A nanobody against a bacterial recombinase domain-containing protein

The starting design was a nanobody modelled against a bacterial recombinase domain-containing protein, lying across a helical surface and its neighbouring loops. The structures were computed, as was every judgement of whether an edit helped or hurt binding; nothing was measured. Residues are numbered sequentially along each chain, without an antibody numbering scheme.

Target: MPKDEFDFEDPFELNGMAFLTEEDTTNDMAECFIEEFMWMGYGHKQILALFRNPHYVGPNMALAKRGEPFIRELISDVFARRGKTVTWKGA

Starting design: QVQLQESGGGLVQPGGSLRLSCAASGTPIRNLYMGWYRQAPGKERELVASISSRGTTKYAESVEGRFTISRDNVKNTLYLQMNSLKPEDTAMYYCRDFFYASWGQGTQVTVSS

The binder's Y33, in CDR1, lay against target T25, D28, M29 and C32, while its N31 and S53 hydrogen-bonded to target E36. In CDR3, F99 met target M29, C32 and F33 and made backbone hydrogen bonds with V57 and G58. The binder's L47, K58, Y59, E61 and E64 lined the target's F19–L20 loop. Each mutant was made from the best design so far, the baseline, and compared with it.

The first mutant combined N31R in CDR1 with R54K in CDR2. The asparagine had bonded to target E36, and the arginine had grazed E35. Against the target, the variant was predicted to perform on par with the baseline, which was kept. R31 now rested on target M40 and K54 on E35, perhaps offsetting the lost hydrogen bond.

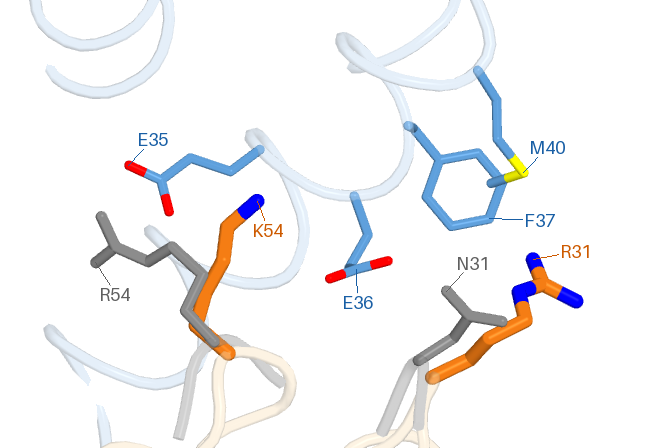
N31R and R54K near target E35, E36, F37 and M40, with old side chains gray, new ones orange and target residues blue. Throughout, dashed lines are the polar contacts of just the one model drawn; the text counts only contacts that most of the models share.

N31H replaced the same partner of target E36. The edit probably left the binder holding the target more tightly, according to the model, and this mutant became the baseline. Histidine kept the hydrogen bond. Its ring may present a donor to the carboxylate more favourably, though the contacts alone did not explain the gain.

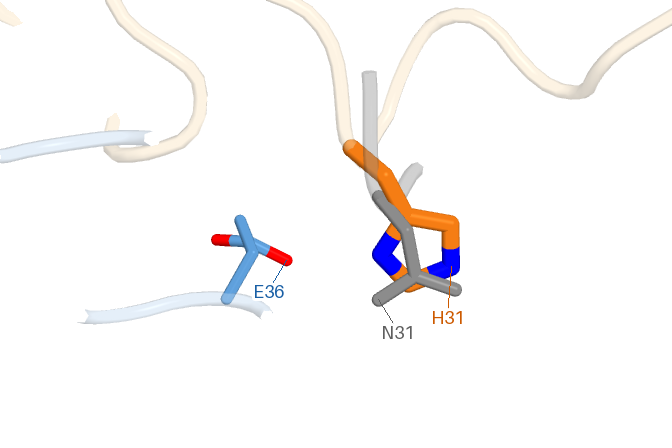
N31H beside target E36.

Y33S came with Y59M in CDR2. The first tyrosine had covered target T25, D28, M29 and C32, and the second had made a backbone bond with L20. The pair was expected to weaken binding greatly and was dropped. No reliable pose emerged. Losing the ring at 33 was a plausible cause, but the edits were not separated.

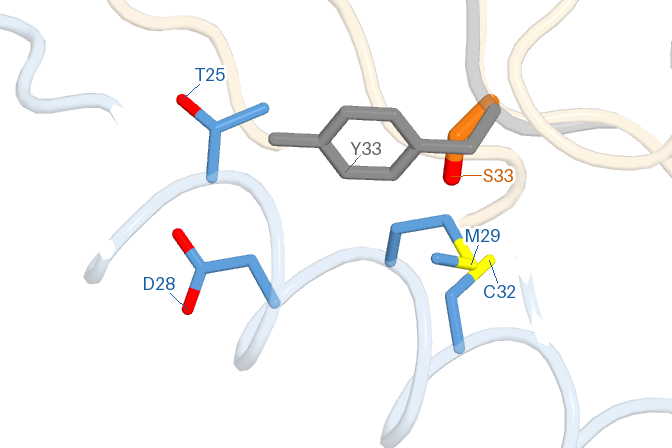
Y33S laid onto the earlier design's pose, with target T25, D28, M29 and C32.

Y100R and A101G altered CDR3, where the tyrosine had touched target H55 and Y56 and the alanine V57. This variant was predicted to outperform the baseline, and both edits were carried forward alongside H31. R100 retained Y56, while G101 hardly reached V57. Elsewhere, binder Y33 gained a hydrogen bond to target D28, and R54 gained salt bridges to D28 and E31, while K58 lost its bridge to D28. The changed loop may have let the binder settle differently against the acidic helix.

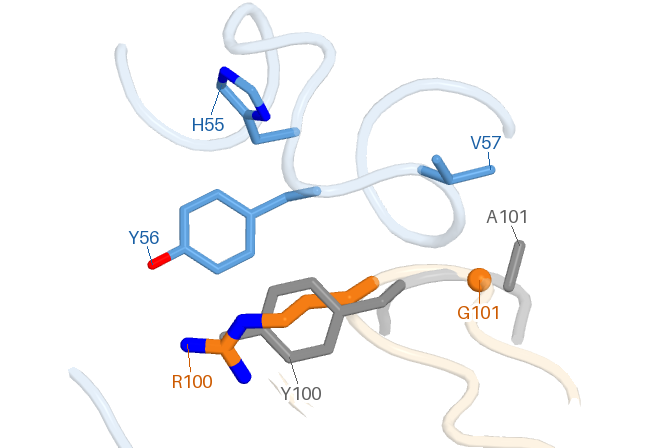
Y100R and A101G with target H55, Y56 and V57.

Y33F removed the hydroxyl from a residue that now bonded to target D28 and lay against D28, M29 and C32. In the model, the binder held about as tightly, and tyrosine stayed. Phenylalanine covered the same residues plus T25, and binder K58 replaced R54 as the partner of D28. The ring apparently mattered more than its hydrogen bond.

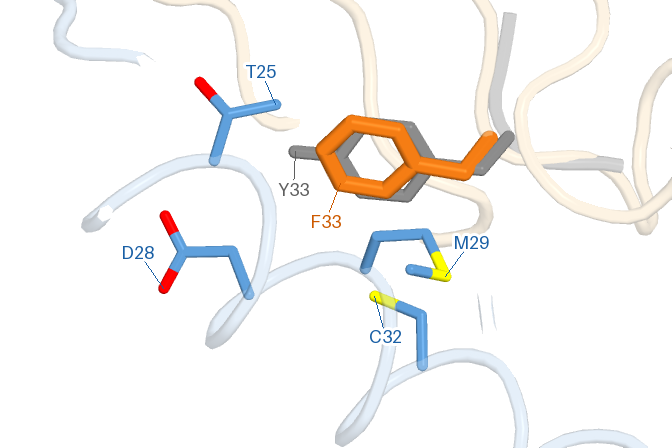
Y33F against target T25, D28, M29 and C32.

G101V put a branched side chain where glycine had only brushed target V57. The prediction was much weaker binding, so glycine remained. Valine did pack against V57, but the bonds from binder Y33 and R54 to target D28 disappeared, as did the bridge to E31. Bulk here may have disturbed the seating of a loop that tolerated alanine or glycine.

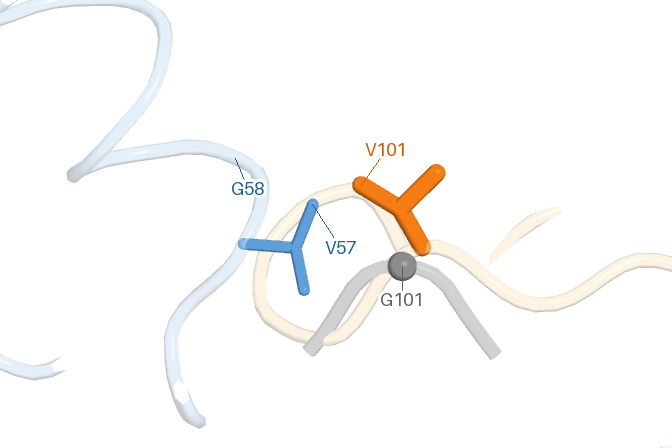
G101V next to target V57 and G58.

H31N and Y33L changed both CDR1 residues that bonded to the target, at E36 and D28 respectively. The variant was predicted to perform far below the baseline and was set aside. It had no dependable pose. Reversing the earlier gain at 31 and removing the aromatic ring could both have contributed.

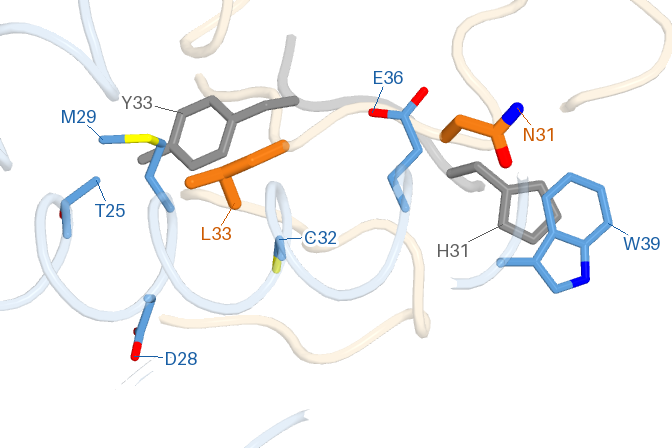
H31N and Y33L with target T25, D28, M29, C32, E36 and W39.

F98L was paired with G101V. The phenylalanine had touched target T25 and made a backbone bond with G58, while the glycine had skimmed V57. Modelled binding was much looser, and neither edit was kept. L98 made only glancing contacts, and V101 again pressed on V57. Since G101V alone had been so costly, little could be concluded about leucine.

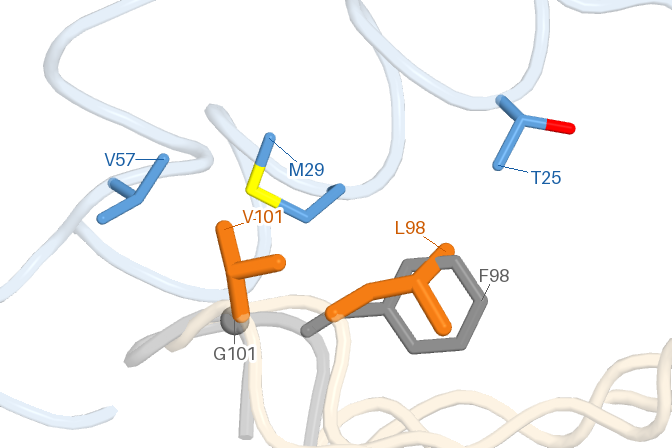
F98L and G101V with target T25, M29 and V57.

Y33L was then made alone, replacing the ring that met target D28, M29 and C32. It was expected to weaken binding sharply and was rejected. Leucine reached M29 and C32 but not D28, and binder R54 lost its bridges to target D28 and E31. Hydrophobicity without a flat ring seemed insufficient.

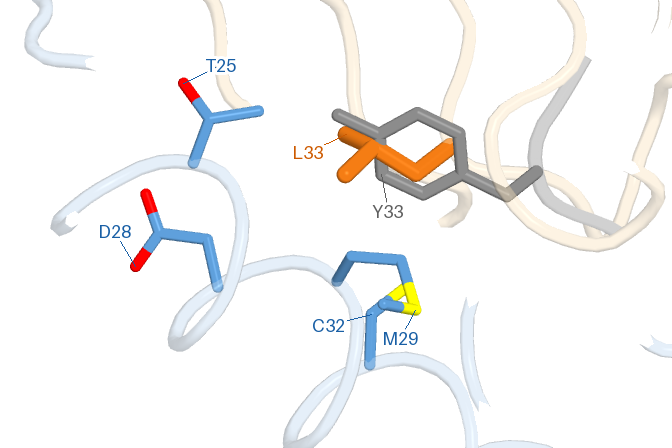
Y33L with target T25, D28, M29 and C32.

Y33W set a larger ring on the same target patch. This variant, too, was predicted to fare far worse, and the baseline stood. Tryptophan still touched D28, M29 and C32, without the hydrogen bond. Because phenylalanine had managed without that bond, size or shape was the likelier problem.

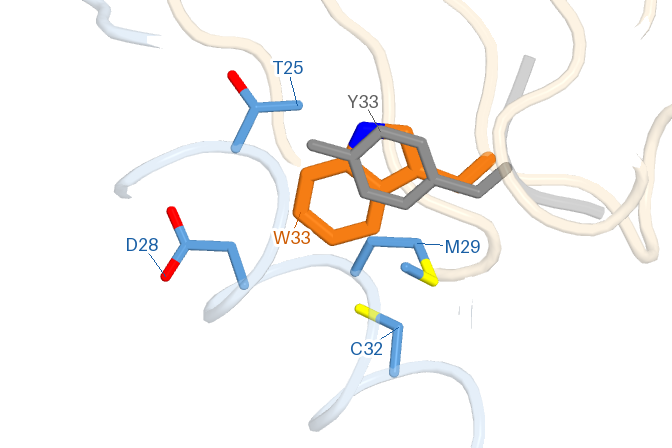
Y33W with target T25, D28, M29 and C32.

S50D and S52R replaced two CDR2 serines, the first in faint contact with target L20 and the second with D28 and C32. Computed binding was about as tight, and the serines stayed. D50 remained peripheral, while R52 lay on C32 and formed a salt bridge with D28. Binder Y33 and R54 lost their bonds to D28, and R54 its bridge to E31, suggesting an exchange of partners with no net gain.

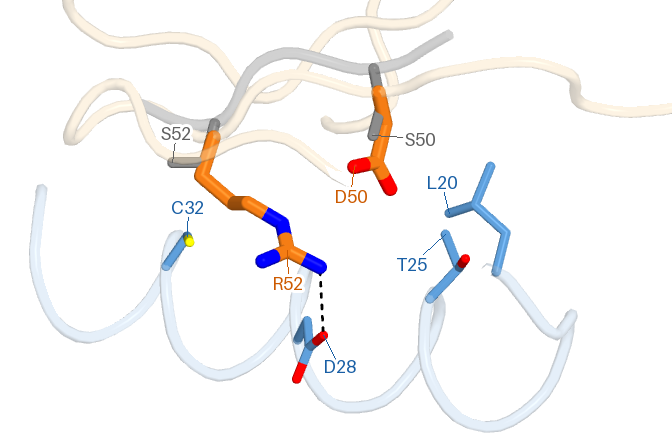
S50D and S52R with target L20, T25, D28 and C32.

Y33K and R100H replaced the ring beside target D28, M29 and C32 and the arginine on Y56. A large loss of binding was predicted, and the mutant was discarded. The pose shifted, with K33 bridging to D28 but losing C32, and H100 bonding to target H55. A charge pair apparently could not stand in for the ring, although two edits were involved.

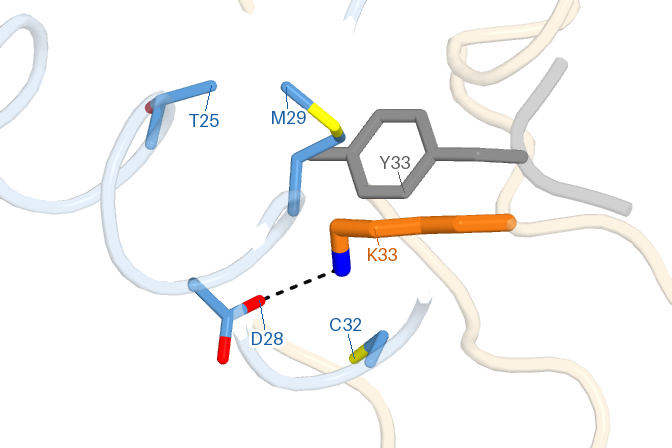
Y33K with target T25, D28, M29 and C32.

H31R and R100H exchanged the residues facing target E36 and Y56. The variant was predicted to match the baseline, which was retained. R31 scarcely reached E36, while H100 touched both H55 and Y56. Unless the edits offset each other, histidine was tolerated at 100, pointing to Y33K as the previous mutant's liability.

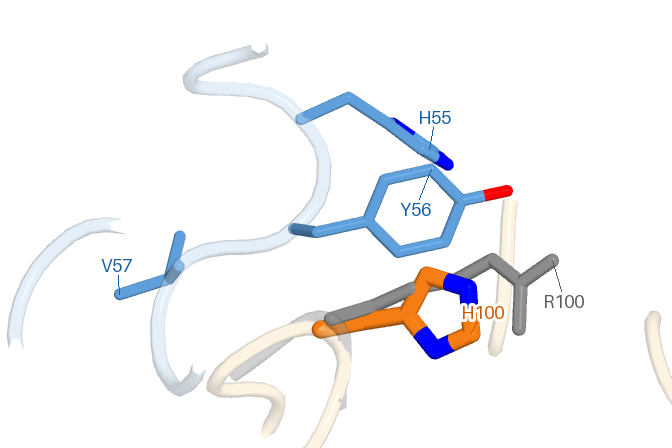
R100H with target H55, Y56 and V57.

S52N accompanied F99V. The serine had grazed target D28 and C32, and the phenylalanine had nestled against M29, C32 and F33. The modelled binder held far less tightly, so both edits were dropped. N52 bonded to D28, while V99 kept the backbone bonds and touched target Y56 and P59 but lost C32. Valine may have underfilled this hydrophobic site, though neither edit was tested alone.

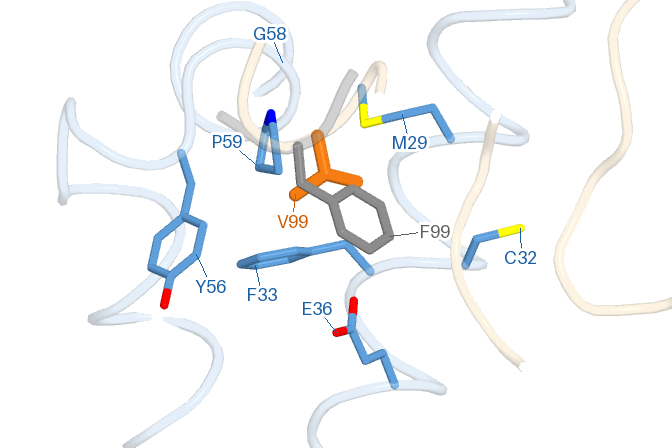
F99V with target M29, C32, F33, E36, Y56, G58 and P59.

Y33D and F98Y changed the rings beside target D28 and T25, respectively. Binding was expected to weaken greatly, and the baseline stayed. No trustworthy pose was found. An aspartate near D28 would bring charge repulsion as well as the loss of a ring, leaving the effect of F98Y unknown.

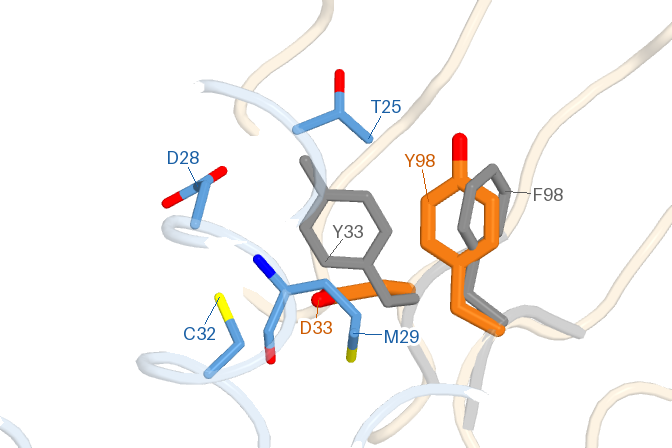
Y33D and F98Y laid onto the earlier design's pose, with target T25, D28, M29 and C32.

H31N and R54S replaced the histidine bonded to target E36 and the arginine bridging D28, E31 and E35. The variant was predicted to perform worse and was not adopted. N31 barely reached E36, and S54 had no lasting contact. Both edits plausibly loosened the hold on the acidic helix.

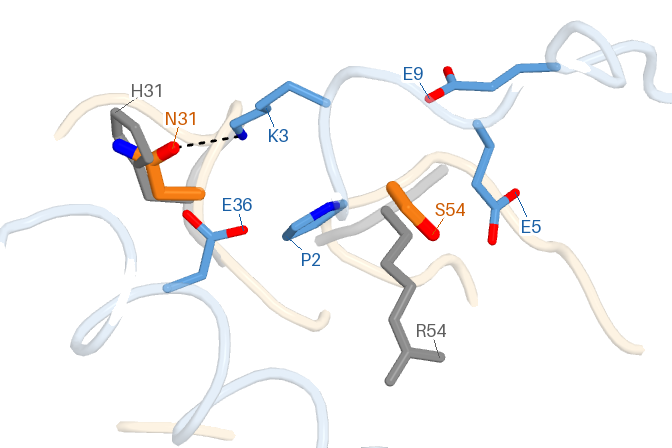
R54S and H31N, with the old binder laid onto the new pose and target P2, K3, E5, E9 and E36 drawn.

The best design overall carried N31H, Y100R and A101G. It was predicted to bind far better than the start, with a confidently modelled interface.

Final design: QVQLQESGGGLVQPGGSLRLSCAASGTPIRHLYMGWYRQAPGKERELVASISSRGTTKYAESVEGRFTISRDNVKNTLYLQMNSLKPEDTAMYYCRDFFRGSWGQGTQVTVSS

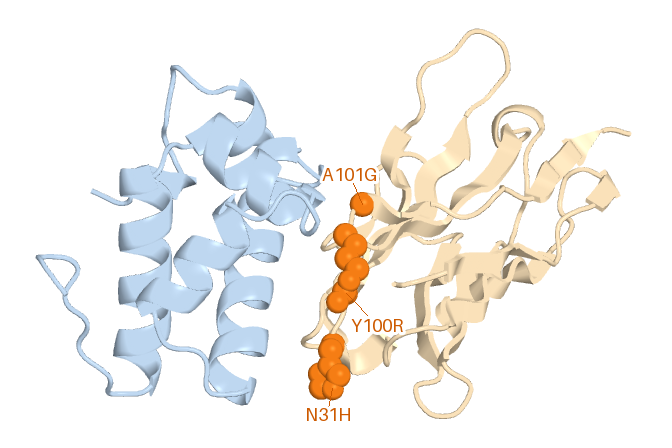
The final complex, with the target pale blue, the binder pale orange and side chains that differ from the start as orange spheres.

For this target, the predictions favour tyrosine or phenylalanine at binder position 33, lying over target D28, M29 and C32. Less directly, they support keeping F99 against the target's hydrophobic patch, with its backbone paired to V57 and G58. The acidic helix suits histidine at binder position 31, facing target E36, and probably a positive side chain at 54, although individual salt bridges appeared exchangeable. Near target Y56 and V57, the favoured pair is arginine at 100, where histidine also seemed acceptable, and glycine at 101. The clearest things to avoid are leucine or tryptophan at 33 and valine at 101; small or charged residues at 33 and valine at 99 are also suspect, though they were tried only alongside other edits.